A minibinder against a cyanobacterial single-stranded DNA-binding protein

The target is single-stranded DNA-binding protein from Cyanobacteriota.

Target sequence: MGLNVVHLVGRVGGDPEVRYFESGSVKCRLTLAVNRPSKDDQPDWFNLEIWGKTAQVAADYVRKGTLLGIKGSLKFDRWQDRNTGVDRSSPIILVERMDILSSKRDTDPNAVPAGYVPEI

Starting binder sequence: EYIIRQDGRKVTFDEKMEETREWLRKRGMTAQQMADAVESGKAPLDDAMEFMHDLWNARLLNPKLSEEDIIRELDQ

Predicted complex (target, then binder):
Amino acid sequence: MGLNVVHLVGRVGGDPEVRYFESGSVKCRLTLAVNRPSKDDQPDWFNLEIWGKTAQVAADYVRKGTLLGIKGSLKFDRWQDRNTGVDRSSPIILVERMDILSSKRDTDPNAVPAGYVPEI
Amino acid sequence: EYIIRQDGRKVTFDEKMEETREWLRKRGMTAQQMADAVESGKAPLDDAMEFMHDLWNARLLNPKLSEEDIIRELDQ
């Protein structure tokens, strides 16, 4: 079993949406904006996938702009392009642990400068 | 099948797609144009946050569609 660990801190891109499966499983998908070293650069965008109890906690407490710390693993969503047949992949962060570093009230991103998320 | 938003509202895939199309229409942009603007860093941050979130969550109900598939579907 290999080492696969990602730690990220960033701002959530939008309010959570949750899917419930017939199995009883709960799934939530969030985007996370992580600032680059230069404040003039746009952030890096990460796709988070969250399951189970953690997904329900996200649904209840996370909002657009929430400062979120996560520990997870990097997996790749893989497919074949429907038009060209070329193999494609994109990274997904499978969240294992989540820390909400701001309150619900702190998720109001008023006056956010263009190209920069609030101080992380 | 549907997703549930924090206000308890149930939203289908088709409803999510139409919401995003209207969001784009109000900005006078195609989904491909917005995607390009986000990639190049030219989109306003709030728009980039909303669009990237909408793309990722559209796939919550249709996980076999890629981001590119969603963009094409939005611009059909």

The effect of each substitution is inferred by computation, so structures and outcomes alike are predictions rather than measurements.

1. With binder glutamate 50 changed to aspartate and glutamate 68 to asparagine, predicted binding weakens sharply. In the parent sequence, meaning the best design so far, these helical residues form salt bridges with target Lys64 and Arg88, respectively. The mutant has no reliable placement on the target. Shorter reach or lost charge could be responsible, but the two substitutions cannot be judged separately.

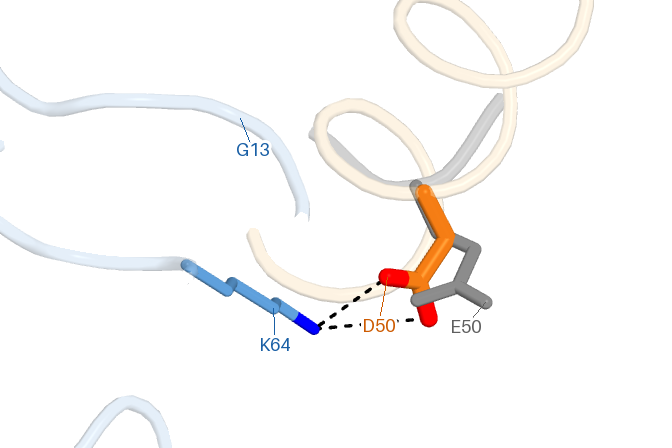
Binder glutamate 50 to aspartate, with the old side chain gray, the new one orange, and target Gly13 and Lys64 blue. Throughout, dashed lines are the polar contacts of just the one model drawn; the text follows the consensus of the predictions, so the two can differ.

2. Carrying aspartate 46 to glutamate and glutamate 68 to arginine, the binder is predicted to be severely impaired relative to the parent sequence. Binder Asp46 only grazes target Lys64, while Glu68 lies near target Asp81 and pairs with Arg88. The mutant's binding mode is uncertain. Repulsion from Arg88 is a plausible cause, though position 46 may also contribute.

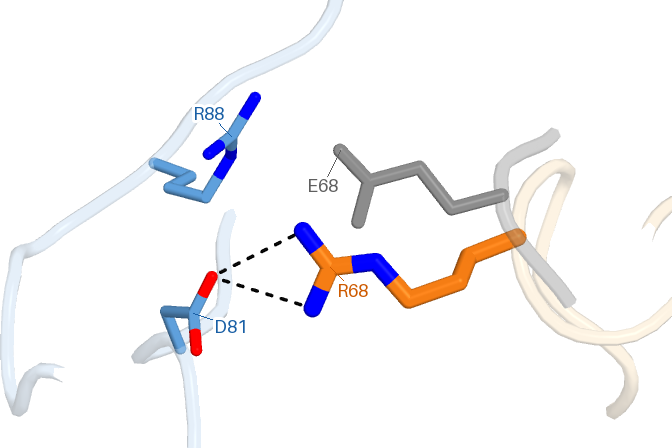
Binder glutamate 68 to arginine, with target Asp81 and Arg88.

3. The computed affinity of the glutamine 6 to glutamate mutant comes out behind that of the parent sequence. From a binder loop, Gln6 hydrogen-bonds to target Arg63 and the backbone of Ala59 and Val62. Glutamate still rests against target Pro16 and Arg63 but loses those bonds, probably in part because it lacks the amide's hydrogen-bond donor. It also brings negative charge close to target Asp15.

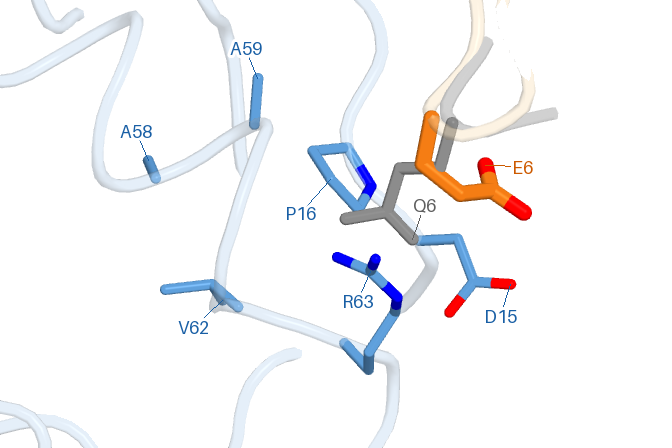
Binder glutamine 6 to glutamate, with target Asp15, Pro16, Ala59, Val62 and Arg63.

4. With valine 38 to serine in place, predicted binding falls. Val38, in the binder's second helix, only brushes target Trp45. Serine makes no lasting contact, and the binder sits differently on the target. So little direct contact is lost that valine may matter mainly as hydrophobic support for the binder's own shape.

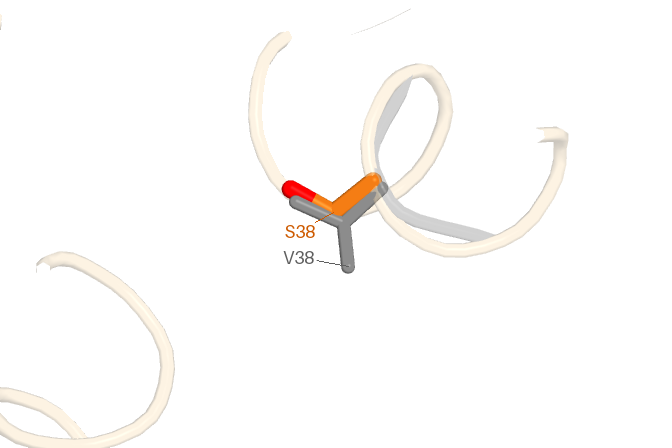
Binder valine 38 to serine, with the old binder overlaid on the new pose and no target residue near enough to draw.

5. What isoleucine 4 to leucine and lysine 16 to leucine do together is greatly reduce predicted binding. Ile4, on the binder's first strand, pairs backbone to backbone with target Val18 and lies against Tyr20. Binder Lys16, in the first helix, forms a salt bridge with target Glu17. No dependable complex emerges for the mutant, perhaps reflecting leucine's weaker preference for strands, the missing charge, or both.

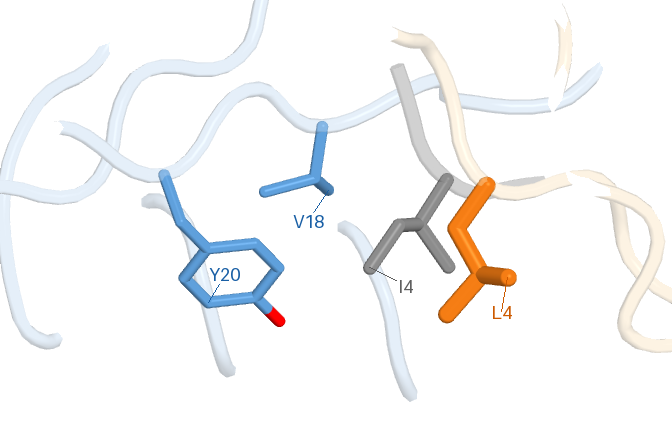
Binder isoleucine 4 to leucine, overlaid on the earlier design's pose, with target Val18 and Tyr20.

6. With glycine 41 changed to threonine, modelled binding weakens greatly. The backbone of this binder loop residue hydrogen-bonds to target Gln42, whereas the mutant cannot be placed with confidence. Glycine allows backbone angles that a branched residue resists, so threonine may distort the loop.

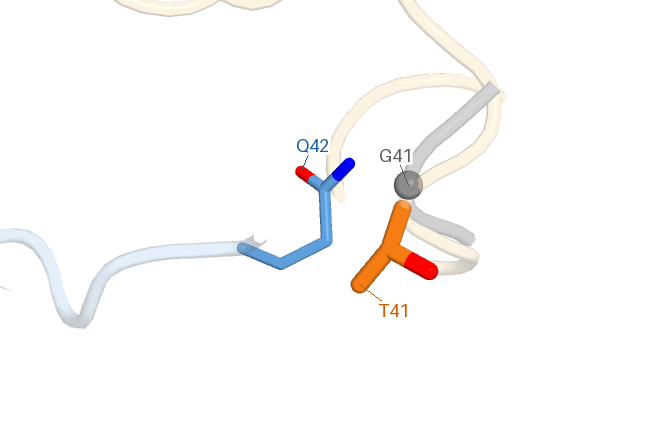
Binder glycine 41 to threonine, with target Gln42.

7. Carrying aspartate 46 to asparagine and arginine 72 to leucine, the binder is expected to bind less well than the parent sequence. Asn46 turns a glancing contact with target Lys64 into a hydrogen bond. Position 72, in the fourth helix, trades faint contact with target Asp81 and Asn83 for faint contact with Arg82, and binder Glu68 newly engages target Trp79. These contacts do not explain the decline.

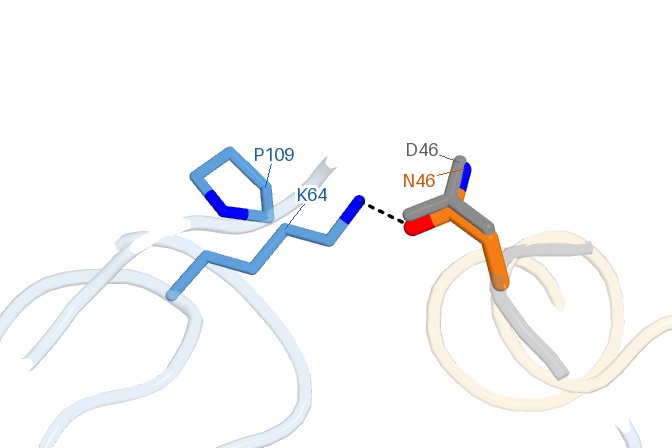
Binder aspartate 46 to asparagine, with target Lys64 and Pro109.

8. The predicted affinity of the isoleucine 4 to valine mutant comes out ahead, and it becomes the parent sequence. Valine keeps both the backbone hydrogen bond to target Val18 and the packing against Tyr20, so the contacts offer no explanation. Its smaller side chain, still beta-branched and suited to a strand, may fit more comfortably.

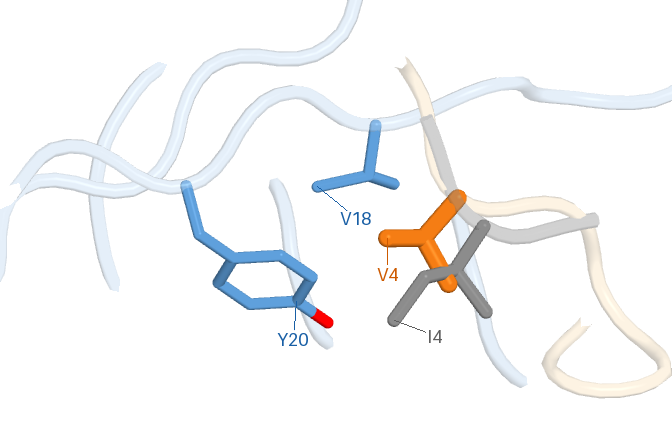
Binder isoleucine 4 to valine, with target Val18 and Tyr20.

9. With methionine 52 to arginine in place, computed binding rises, and the substitution joins Val4 in the parent sequence. Both side chains reach from the binder's third helix to target Trp45, but arginine could add a cation–pi attraction to the ring. A new salt bridge between binder Arg72 and target Asp81 may also help.

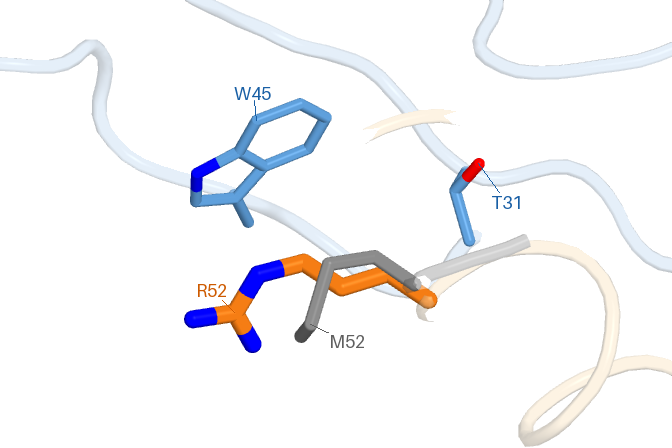
Binder methionine 52 to arginine, with target Thr31 and Trp45.

10. What leucine 60 to phenylalanine does is cut predicted binding steeply. Leu60, in the third helix, nestles among target Val18, Arg19, Lys27 and Arg29. Phenylalanine keeps these neighbours and adds Cys28, but binder Asn57 loses its packing against target Arg29, and binder Arg59 loses its backbone hydrogen bond to that residue. The salt bridge from binder Arg72 also disappears. The larger ring may be pushing the surrounding interface apart.

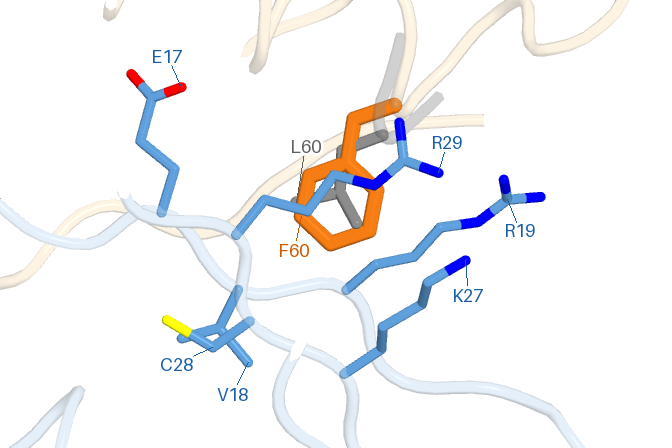
Binder leucine 60 to phenylalanine, with target Val18, Arg19, Lys27, Cys28 and Arg29.

11. With valine 4 changed to isoleucine and leucine 60 to phenylalanine, predicted binding weakens drastically. In the parent sequence, both positions grip the target stretch from Val18 to Tyr20. Phenylalanine alone still gives a defined complex, but restoring isoleucine as well leaves no trustworthy arrangement, consistent with a preference for valine at position 4.

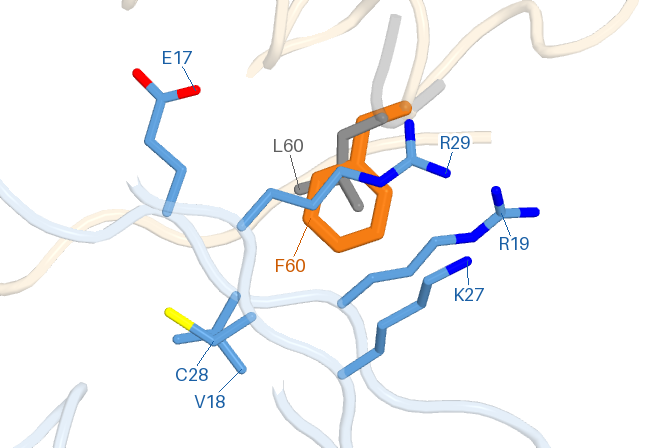
Binder leucine 60 to phenylalanine in the double mutant, with target Val18, Arg19, Lys27, Cys28 and Arg29.

12. Carrying histidine 53 to serine, the binder is about unchanged in predicted binding, and the parent sequence keeps histidine. In the third helix, His53 covers target Gly13 and Gly14 and hydrogen-bonds to the Asp15 backbone. Serine instead bonds to target Thr31 and the Gly14 backbone, while binder Asn57 loses its hold on target Arg29. The gains and losses appear to cancel.

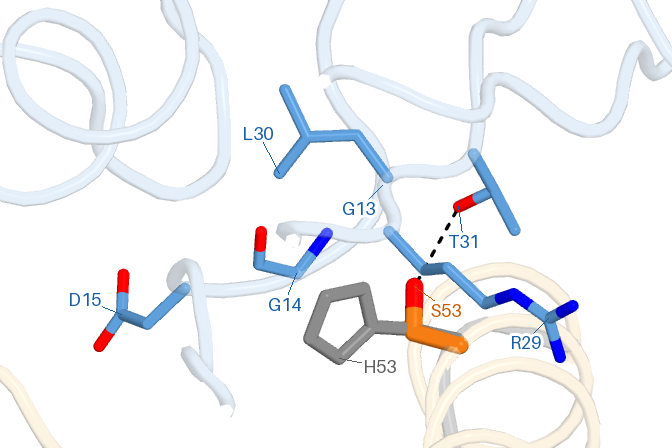
Binder histidine 53 to serine, with target Gly13, Gly14, Asp15, Arg29 and Thr31.

13. The modelled affinity of the leucine 61 to tryptophan mutant trails that of the parent sequence. Leu61, in the third helix, hardly reaches target Arg19. Trp61 bonds to it through the backbone, and binder Ile3 gains contact with it too. However, binder Leu60 exchanges packing against target Arg19 for Glu17, and binder Asn57 stops packing against target Arg29, suggesting that the bulky ring unsettles its neighbours.

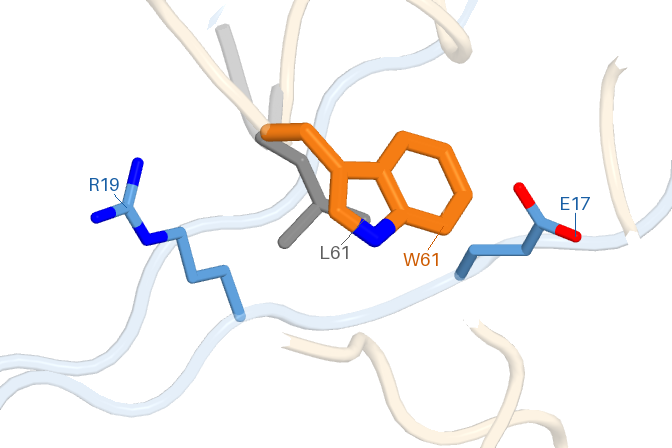
Binder leucine 61 to tryptophan, with target Glu17 and Arg19.

14. With arginine 52 to isoleucine in place, predicted binding falls. Isoleucine retains contact with target Trp45 and adds Thr31, while binder Glu68 picks up target Trp79. A decline despite these additions suggests that a long, positively charged side chain suits the Trp45 ring better than a branched hydrophobic one.

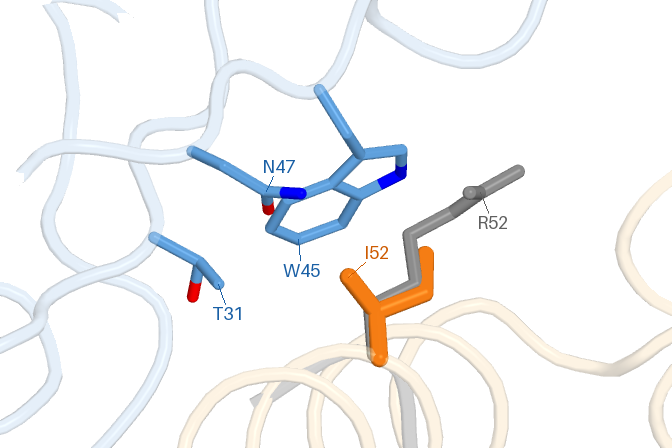
Binder arginine 52 to isoleucine, with target Thr31, Trp45 and Asn47.

15. What alanine 48 to threonine and glutamate 50 to isoleucine do together is boost predicted binding, and both third-helix substitutions enter the parent sequence. Thr48 lies against target Trp45, as alanine does, while Ile50 gives up the salt bridge to target Lys64 and has no persistent partner. Binder Glu68 gains packing and a hydrogen bond with target Trp79, and binder His53 loses contact with target Gly13. Neither substitution can take sole credit, but the Lys64 salt bridge appears dispensable here.

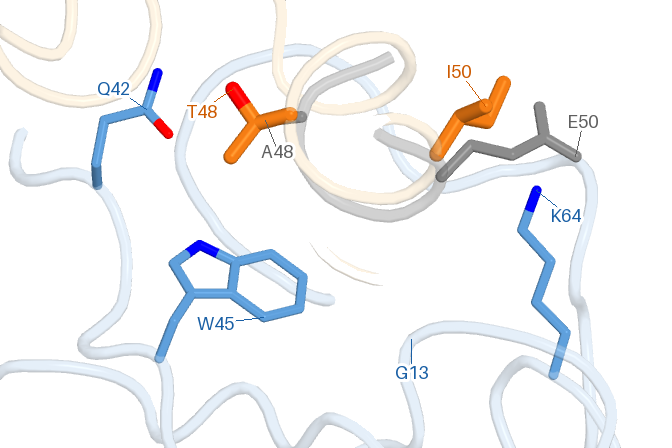
Binder alanine 48 to threonine and glutamate 50 to isoleucine, with target Gly13, Gln42, Trp45 and Lys64.

16. With aspartate 46 changed to phenylalanine, computed binding weakens severely. Asp46, in the third helix, has no stable target partner in the parent sequence, yet the mutant has no convincing bound position. Direct contacts cannot account for this, though a large aromatic group might disturb the binder's fold or its approach.

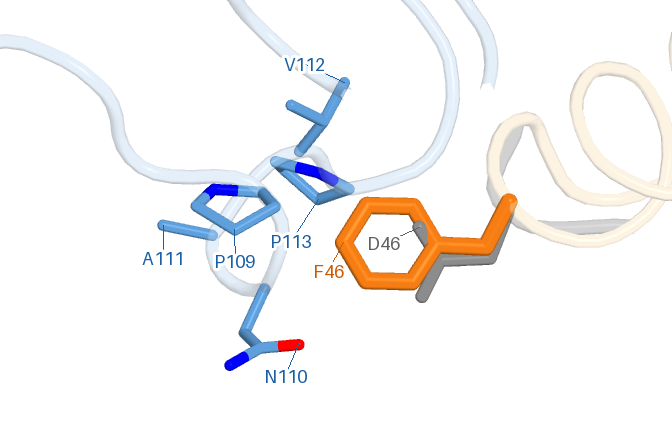
Binder aspartate 46 to phenylalanine, overlaid on the earlier design's pose, with target Pro109 through Pro113.

The best design overall is mutant 15, which combines isoleucine 4 to valine, alanine 48 to threonine, glutamate 50 to isoleucine and methionine 52 to arginine. Its interface is confidently modelled, and its predicted binding is far better than that of the starting design.

Final binder sequence: EYIVRQDGRKVTFDEKMEETREWLRKRGMTAQQMADAVESGKAPLDDTMIFRHDLWNARLLNPKLSEEDIIRELDQ

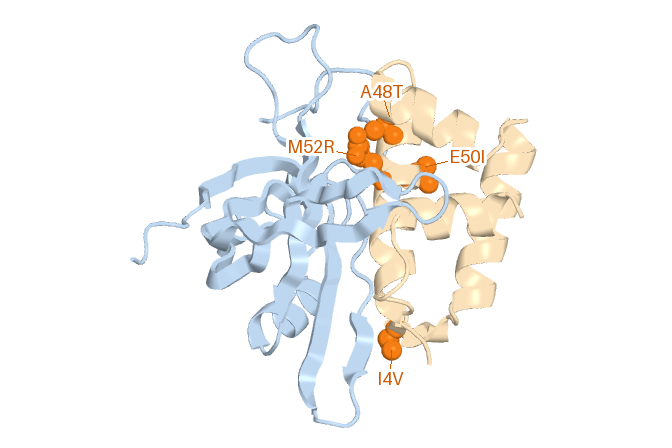
The whole final complex, with the target pale blue, the binder pale orange and the side chains that differ from the start as orange spheres.

The predictions favor a binder strand paired with target Val18, with a compact valine at position 4 against target Tyr20, followed by a neutral amide at position 6 that bonds to the target backbone. Around target Trp45, they favor arginine at binder position 52, and Thr48 together with Ile50. Binder Leu60 fits between target Val18 and Arg29, and binder Glu68 engages target Trp79 and Arg88, although its value is never tested alone. Binder Trp56 packs into the target's strands and bonds to the Leu30 and Leu48 backbone, making it a likely but untested anchor. Salt bridges from binder Arg5 and Lys16 to target Glu17 also persist in the best design, and position 53 accepts histidine or serine.

The predictions disfavor large aromatic residues at binder positions 46, 60 and 61, an acid at 6, serine in place of Val38 and threonine in place of Gly41. On this target, they favor side chains that preserve the fit of their neighbours over those that simply add contacts.